# Reading antibody substitutions against a DUF4873 protein

The target is a DUF4873 domain-containing protein from Actinomycetes.

Target sequence: MSAPTTPDTPNTTPVVHEPGESYDGPALVGGVEVRVRLRGHFQPIDGLFHWWGRVAADDSLDDGRSGSVVTLRTAYGEAPARLSDRDPWGRFRVSGTGRPPF

Starting antibody Fv, with VH and VL each numbered sequentially: VH: QVQLVESGGGVVRPGRSLRLSCAASGFTFSKYGMNWVRQAPGKGLEWVAYISKDGSFRYYRDSVKGRFTISRDDSKNTLYLQMNSLRTEDTAVYYCARFPGWVNLKRPGYNYTSVWGLGTTVTVSS VL: DIVMTQSPLSLSVTPGEPASISCRSSQSRGYRSLSNYLDWYLQKPGHSPQLLIYLVSKRYSGVPDRFSGSGSGTEYTLKISRVEAEDVGVYYCMQRTLTSRTFGQGTKLEIK

The two are predicted to dock like this:
Amino acid sequence: MSAPTTPDTPNTTPVVHEPGESYDGPALVGGVEVRVRLRGHFQPIDGLFHWWGRVAADDSLDDGRSGSVVTLRTAYGEAPARLSDRDPWGRFRVSGTGRPPF
Amino acid sequence: QVQLVESGGGVVRPGRSLRLSCAASGFTFSKYGMNWVRQAPGKGLEWVAYISKDGSFRYYRDSVKGRFTISRDDSKNTLYLQMNSLRTEDTAVYYCARFPGWVNLKRPGYNYTSVWGLGTTVTVSS
Amino acid sequence: DIVMTQSPLSLSVTPGEPASISCRSSQSRGYRSLSNYLDWYLQKPGHSPQLLIYLVSKRYSGVPDRFSGSGSGTEYTLKISRVEAEDVGVYYCMQRTLTSRTFGQGTKLEIK
Repeated sequence: MSAPTTPDTPNTTPVVHEPGESYDGPALVGGVEVRVRLRGHFQPIDGLFHWWGRVAADDSLDDGRSGSVVTLRTAYGEAPARLSDRDPWGRFRVSGTGRPPF
Repeated sequence: QVQLVESGGGVVRPGRSLRLSCAASGFTFSKYGMNWVRQAPGKGLEWVAYISKDGSFRYYRDSVKGRFTISRDDSKNTLYLQMNSLRTEDTAVYYCARFPGWVNLKRPGYNYTSVWGLGTTVTVSS
Repeated sequence: DIVMTQSPLSLSVTPGEPASISCRSSQSRGYRSLSNYLDWYLQKPGHSPQLLIYLVSKRYSGVPDRFSGSGSGTEYTLKISRVEAEDVGVYYCMQRTLTSRTFGQGTKLEIK
């Protein structure tokens, strides 16, 4: 599903945020204010943008519902997001396809 | 009963400091982000600062950045505002407030409540 | 900071007549808006503010149905279908974003 690579940030000039690169910052995940770290790439085989990442631990998140779909919102937009697999530190994986919320 | 009670206001000269406190009761303080809002005499409401429930996000209006620090002590159910380098334009009644939460309308149990204290007065004058 | 501009700043209304207050946001260029986090407050004389409407159009518990909110994007409206004497005070819109909260200037409502 994911290819965890550090994105290359060679361009220091963008004035306007462009969707689809990466995001590390505040978000609303199912209405819960948390920090997220997201990545994405376009997959030519299905013609869709795929994005994924991690959601910081928060007791208000629904940890009993692997596979739940919630809205993930940032300053740059929102998208449906699937929550999965809470790790031992209480962080969910999150993923989606199509236009990313960043 | 849900209640917020501010204290620590007073009269000070420009350049001095004050620390405001807000005692919360009747709800689980550690589950909510909190705000300071001020109102100068005869003027409208002005948001000052926000702190998230775990303290990991703190935001300020531009005119107070670098001078004011919002903090919380969940063991005492208390919100704080440290105000340094006070100016005459900081003169106001300061409210402690809990705003409605960030809601997902598809999930029950949203926190839709808004709670305000009665305010504490800060006067900054020569 | 986002600027929220209310219009009018003052209203004088005959009891039983409607009132309408608008609120315009100065949303930052280049960002998609989180505009549905817009709330309305009433501050009655001598009191702390009280919530009337949240999420643009949802009435807070105990708020009469003569109050309604609408809008999207950068334009929002609070309507009172039939003003009553108890509605006197100053009305504020407030927009929340992830990093800021901004009140409008307020609209004072009086009874004629």

Every complex described here is modeled, and every outcome is a prediction from those models rather than a measurement.

## CDR-H2 and the light-chain loops

The first design, VH Y50->R + VL L98->R, scores far below the starting Fv, which remains the template, the best design so far. In the template, VH Y50 lies against target strand residue E33 and hydrogen-bonds to it, while VL L98 rests on target L28 and T74. The variant cannot be placed reliably on the target. Long, charged arginines may suit these sites poorly, but either could be responsible.

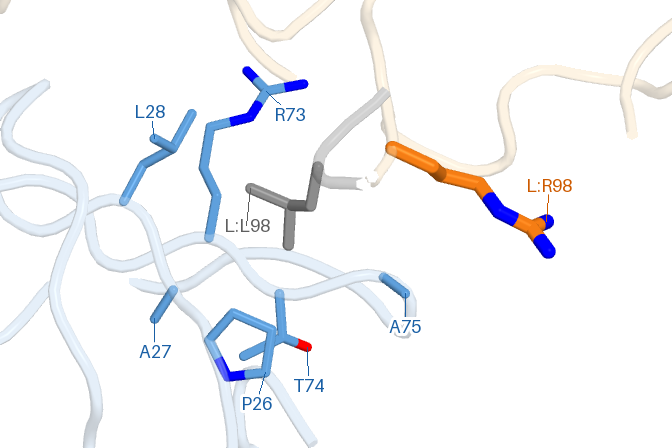
VL L98->R, overlaid on the template's pose near target L28 and T74, with the old side chain gray, the new one orange and target residues blue. In every panel, a dashed line is a polar contact in that particular model; the text counts only contacts that most of the models share.

VH S52->R + VL Y31->F is predicted to weaken binding and is dropped. VH S52 only grazes target E33, whereas arginine forms salt bridges with target E33 and D58 and a hydrogen bond to the E33 backbone. Either ring at VL 31 just brushes target A75. The binder shifts, bringing VH K106 against target D63 and taking VL Y37 off target R73. New salt bridges evidently do not guarantee a gain.

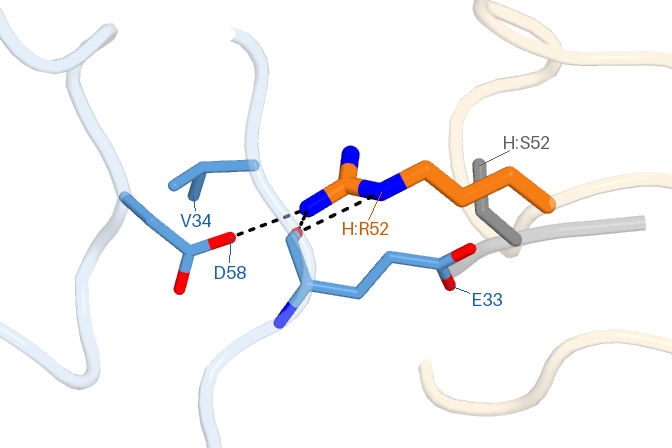
VH S52->R beside target E33, V34 and D58.

## CDR-H3 and the target helix

With VH K106->F, the design scores above the template and replaces it. The lysine has no stable partner, but phenylalanine settles among target G30, V32, L61, G64, V70 and L83, a largely nonpolar patch where the short helix meets the strands. Covering this surface probably explains the gain. As the binder shifts, VH L105 also forms a backbone-to-backbone hydrogen bond with target G30, and VL L98 reaches target P26.

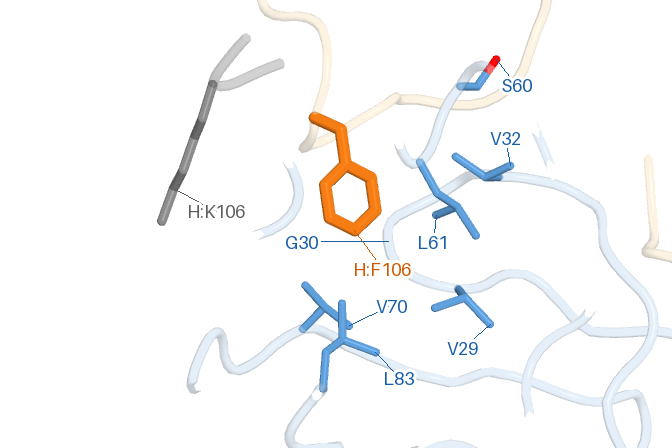
VH K106->F among target V32, L61, V70 and L83, with the old binder overlaid on the new pose.

VH R107->N leaves the prediction essentially unchanged, so the template keeps arginine. That side chain hydrogen-bonds to the backbone of target D59 in the helix, while asparagine makes no lasting contact. The bond alone appears to contribute little.

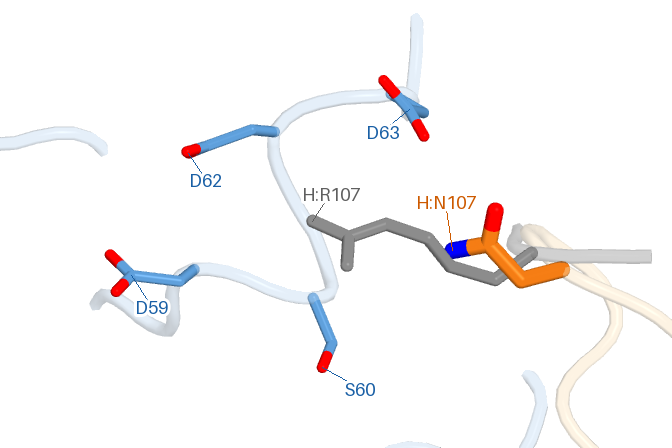
VH R107->N near target D59, S60, D62 and D63.

## Across the target strands

VH Y50->F + VL L34->W scores about level with the template and is not retained. Without its hydroxyl, the ring at VH 50 loses the hydrogen bond to target E33 and most of its packing there. Tryptophan at VL 34 keeps leucine's contact with target R73 and extends to target L28. A loss and a gain may cancel, or both may be minor.

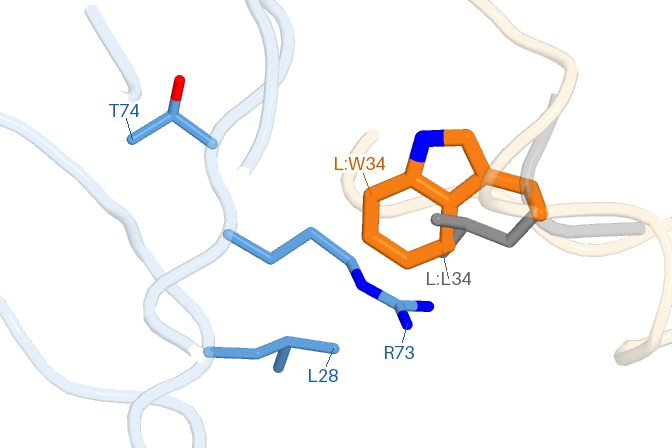
VL L34->W near target L28, R73 and T74, with the old binder overlaid on the new pose.

For VL G30->L, the model finds no clear difference, and glycine stays. Neither residue at this CDR-L1 position engages the target steadily, although VH R107 picks up contact with target S60 in the variant. An added nonpolar side chain presumably needs a surface to cover before it can help.

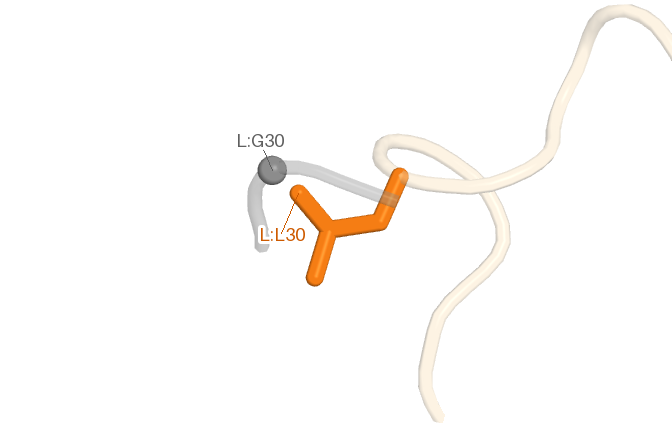
VL G30->L, with no target residue near enough to draw.

The pair VH F57->W + VL L98->Y is computed to be unfavorable and is set aside. VH F57 spans target P26, E33, V34 and R35, of which tryptophan retains only P26. VL L98 fits against target P26, A27, L28 and T74, whereas tyrosine merely skims target R73, T74 and A75. Both larger residues pack less, suggesting that they fit poorly, and contacts gained elsewhere in the shifted complex do not compensate.

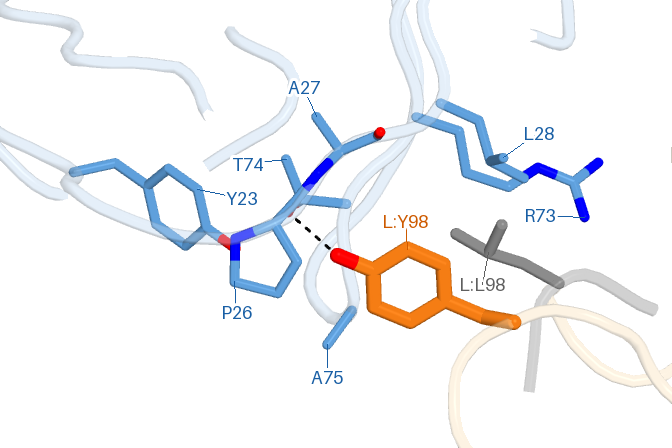
VL L98->Y near target P26, A27, L28, R73, T74 and A75.

VH F57->I + VH L105->E is superior by the score and becomes the template. Isoleucine holds target P26, E33 and R35 but gives up V34. Glutamate preserves leucine's backbone bond and packing with target G30, adds packing on target V70 and T71, and hydrogen-bonds to both the backbone and side chain of T71. A carboxylate can accept hydrogen bonds that leucine's side chain cannot, making it a plausible source of the gain, though the substitutions are not tested separately.

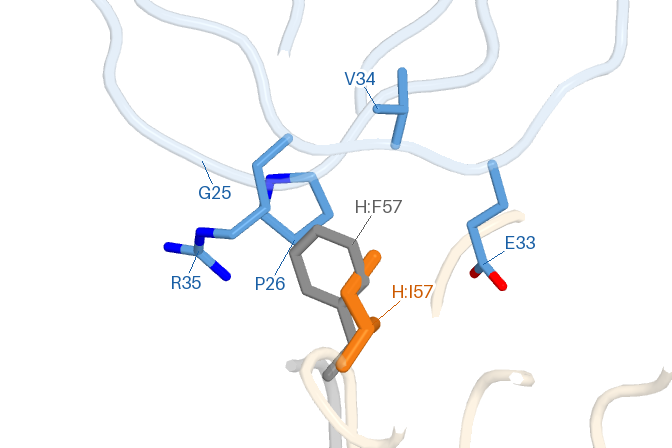
VH F57->I beside target P26, E33, V34 and R35.

## CDR-L1 and CDR-H2

On its own, VL L34->W is about as likely to bind as the template, by the model, and leucine is kept. Tryptophan again adds target L28 to the contact with target R73, and the neighboring VL S33 gains a hydrogen bond to R73. Since these additions bring no clear benefit, the earlier pairing with VH Y50->F probably reflects two minor effects.

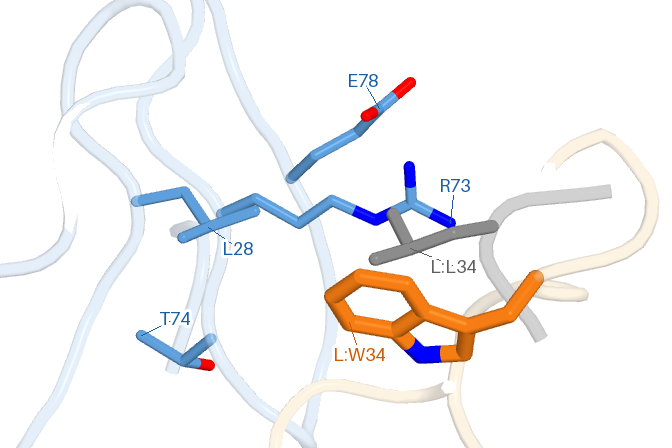
VL L34->W beside target L28, R73, T74 and E78.

VH Y59->F + VL Y31->L is computed to be roughly neutral, leaving the template in place. VH 59 loses a faint contact with target P26, and VL 31 trades target G77 for A75. Other contacts come and go across CDR-H2 and CDR-H3, so the result suggests tolerance at these positions without showing what each contributes.

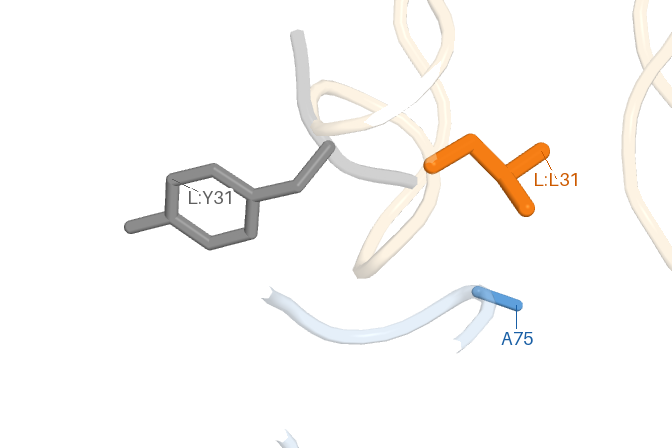
VL Y31->L near target A75, with the old binder overlaid on the new pose.

VH K53->I + VL Y37->Q is predicted to weaken binding greatly and is discarded. VH K53 forms a salt bridge with target D58 and a hydrogen bond with target S60, while VL Y37 hardly reaches target R73. The variant yields no dependable model of the complex. Isoleucine can make neither of the lysine's polar interactions, which is the likelier explanation, although the glutamine may contribute.

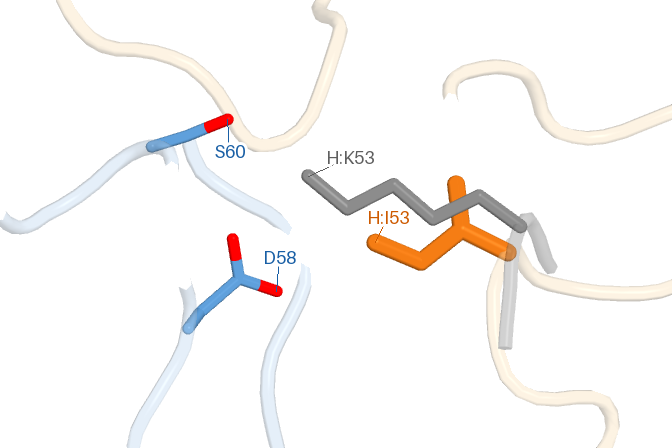
VH K53->I, overlaid on the template's pose near target D58 and S60.

## The CDR-H3 tip and surrounding loops

VH F106->L + VL Y31->F is predicted to strengthen binding, and both substitutions enter the template. Leucine covers less of the nonpolar patch than phenylalanine, keeping target L61, G64 and V70, and VL 31 loses its contact with target G77. These local losses do not explain the gain. However, the binder shifts: VH N104 and R107 hydrogen-bond to the backbone of target S60 and D59, respectively, and VH I57 reaches target V34. The smaller side chain may let CDR-H3 sit better against the helix, but the credit belongs to the pair.

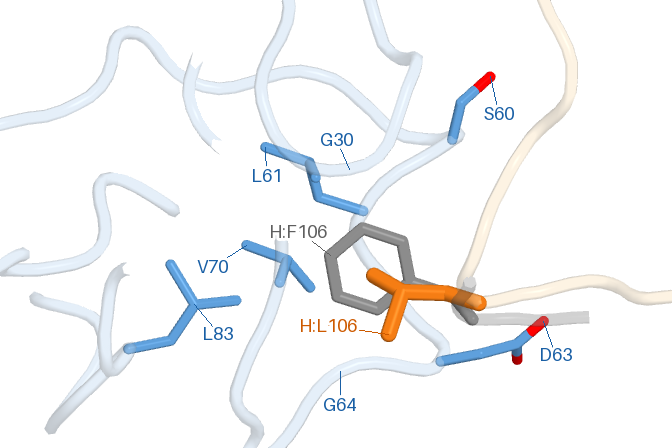
VH F106->L among target S60, L61, G64, V70 and L83.

The design VH Y50->P + VH R107->K is far inferior by the score, so the template stands. Proline loses the tyrosine's hold on target E33 and may distort the local backbone. In this template, VH R107 bonds to the target D59 backbone, lies against target S60 and forms a salt bridge with target D63. Lysine only brushes these residues despite carrying the same charge. VH K53 and N104 also lose their hydrogen bonds to target S60, so the disruption spreads beyond the substituted sites.

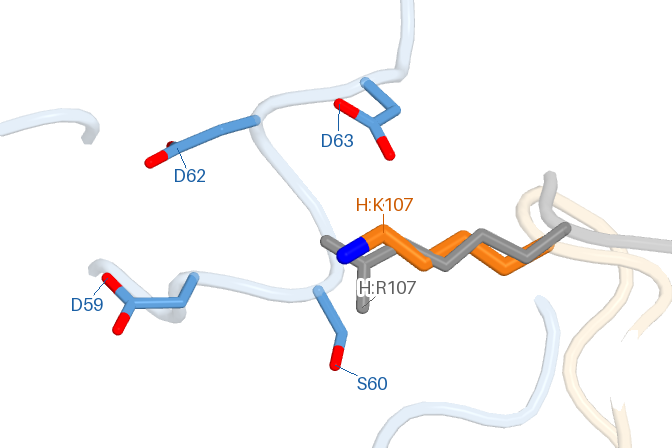
VH R107->K near target D59, S60, D62 and D63.

With VH K53->H + VH R107->Y, the antibody is much less likely to bind, by the model, and neither substitution is kept. Histidine hydrogen-bonds to target D58 but lacks the lysine's salt bridge and its bond to target S60. Of the arginine's contacts, tyrosine retains only packing on target S60. The binder adopts a different pose, possibly because it has lost positive charge facing this acidic stretch.

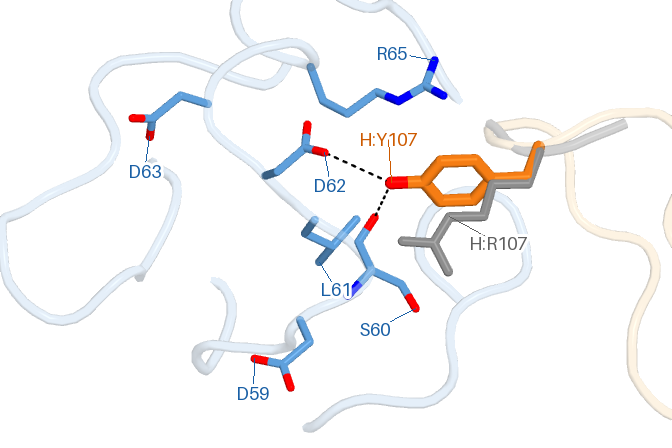
VH R107->Y beside target D59, S60, D63 and R65.

VH E105->S + VL L98->I scores far below the template and is not adopted. Serine still bonds to the backbone of target G30, but loses the glutamate's packing on target V70 and T71, its hydrogen bonds to T71, and the salt bridge it makes with target R73 in this template. Isoleucine at VL 98 keeps target L28 while exchanging T74 and A75 for P26. Both substitutions withdraw from the target segment between V70 and A75, which may account for the size of the loss.

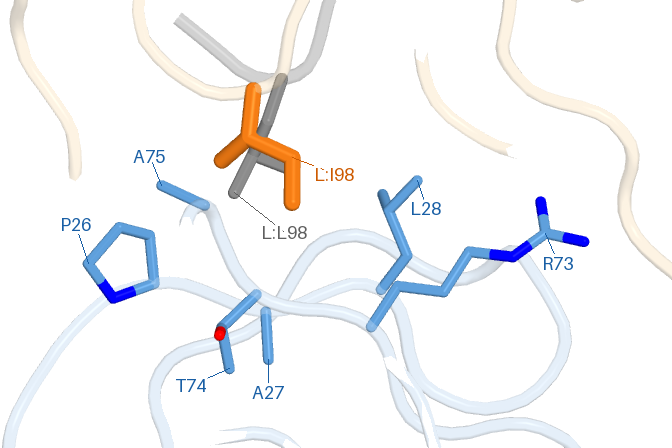
VL L98->I near target P26, L28, T74 and A75.

## The interface as a whole

The best design carries VH F57->I + VH L105->E + VH K106->L + VL Y31->F. It scores far above the starting Fv, and its interface is modeled with confidence.

Final sequence: VH: QVQLVESGGGVVRPGRSLRLSCAASGFTFSKYGMNWVRQAPGKGLEWVAYISKDGSIRYYRDSVKGRFTISRDDSKNTLYLQMNSLRTEDTAVYYCARFPGWVNELRPGYNYTSVWGLGTTVTVSS VL: DIVMTQSPLSLSVTPGEPASISCRSSQSRGFRSLSNYLDWYLQKPGHSPQLLIYLVSKRYSGVPDRFSGSGSGTEYTLKISRVEAEDVGVYYCMQRTLTSRTFGQGTKLEIK

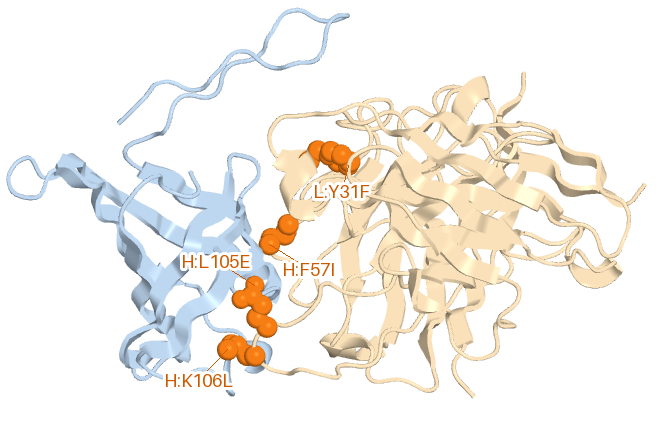
The whole final complex, with the target pale blue, the binder pale orange and side chains that differ from the start as orange spheres.

The predictions favor a CDR-H3 that combines nonpolar packing with well-placed charges. VH 106 suits a hydrophobic residue against target L61, G64 and V70: phenylalanine gives the only gain traced to a single substitution, and leucine appears in the best design. Glutamate is favored at VH 105, facing target T71 and R73, while VH W102 covers target L28 and G31.

The acidic stretch around the target helix favors lysine at VH 53. Arginine at VH 107 fits there too, although it is dispensable in an earlier template that lacks its salt bridge. Along the target strands, the preferred residues are an aromatic at VH 50, isoleucine or phenylalanine at VH 57, and leucine at VL 98. VL 30, 31 and 34 appear more permissive.

The predictions argue against arginine or proline at VH 50, arginine at VH 52, tryptophan at VH 57, removing the charge at VH 53 or 105, and replacing VL L98. Each of these warnings comes from paired substitutions, so any one position's share of the loss remains an inference.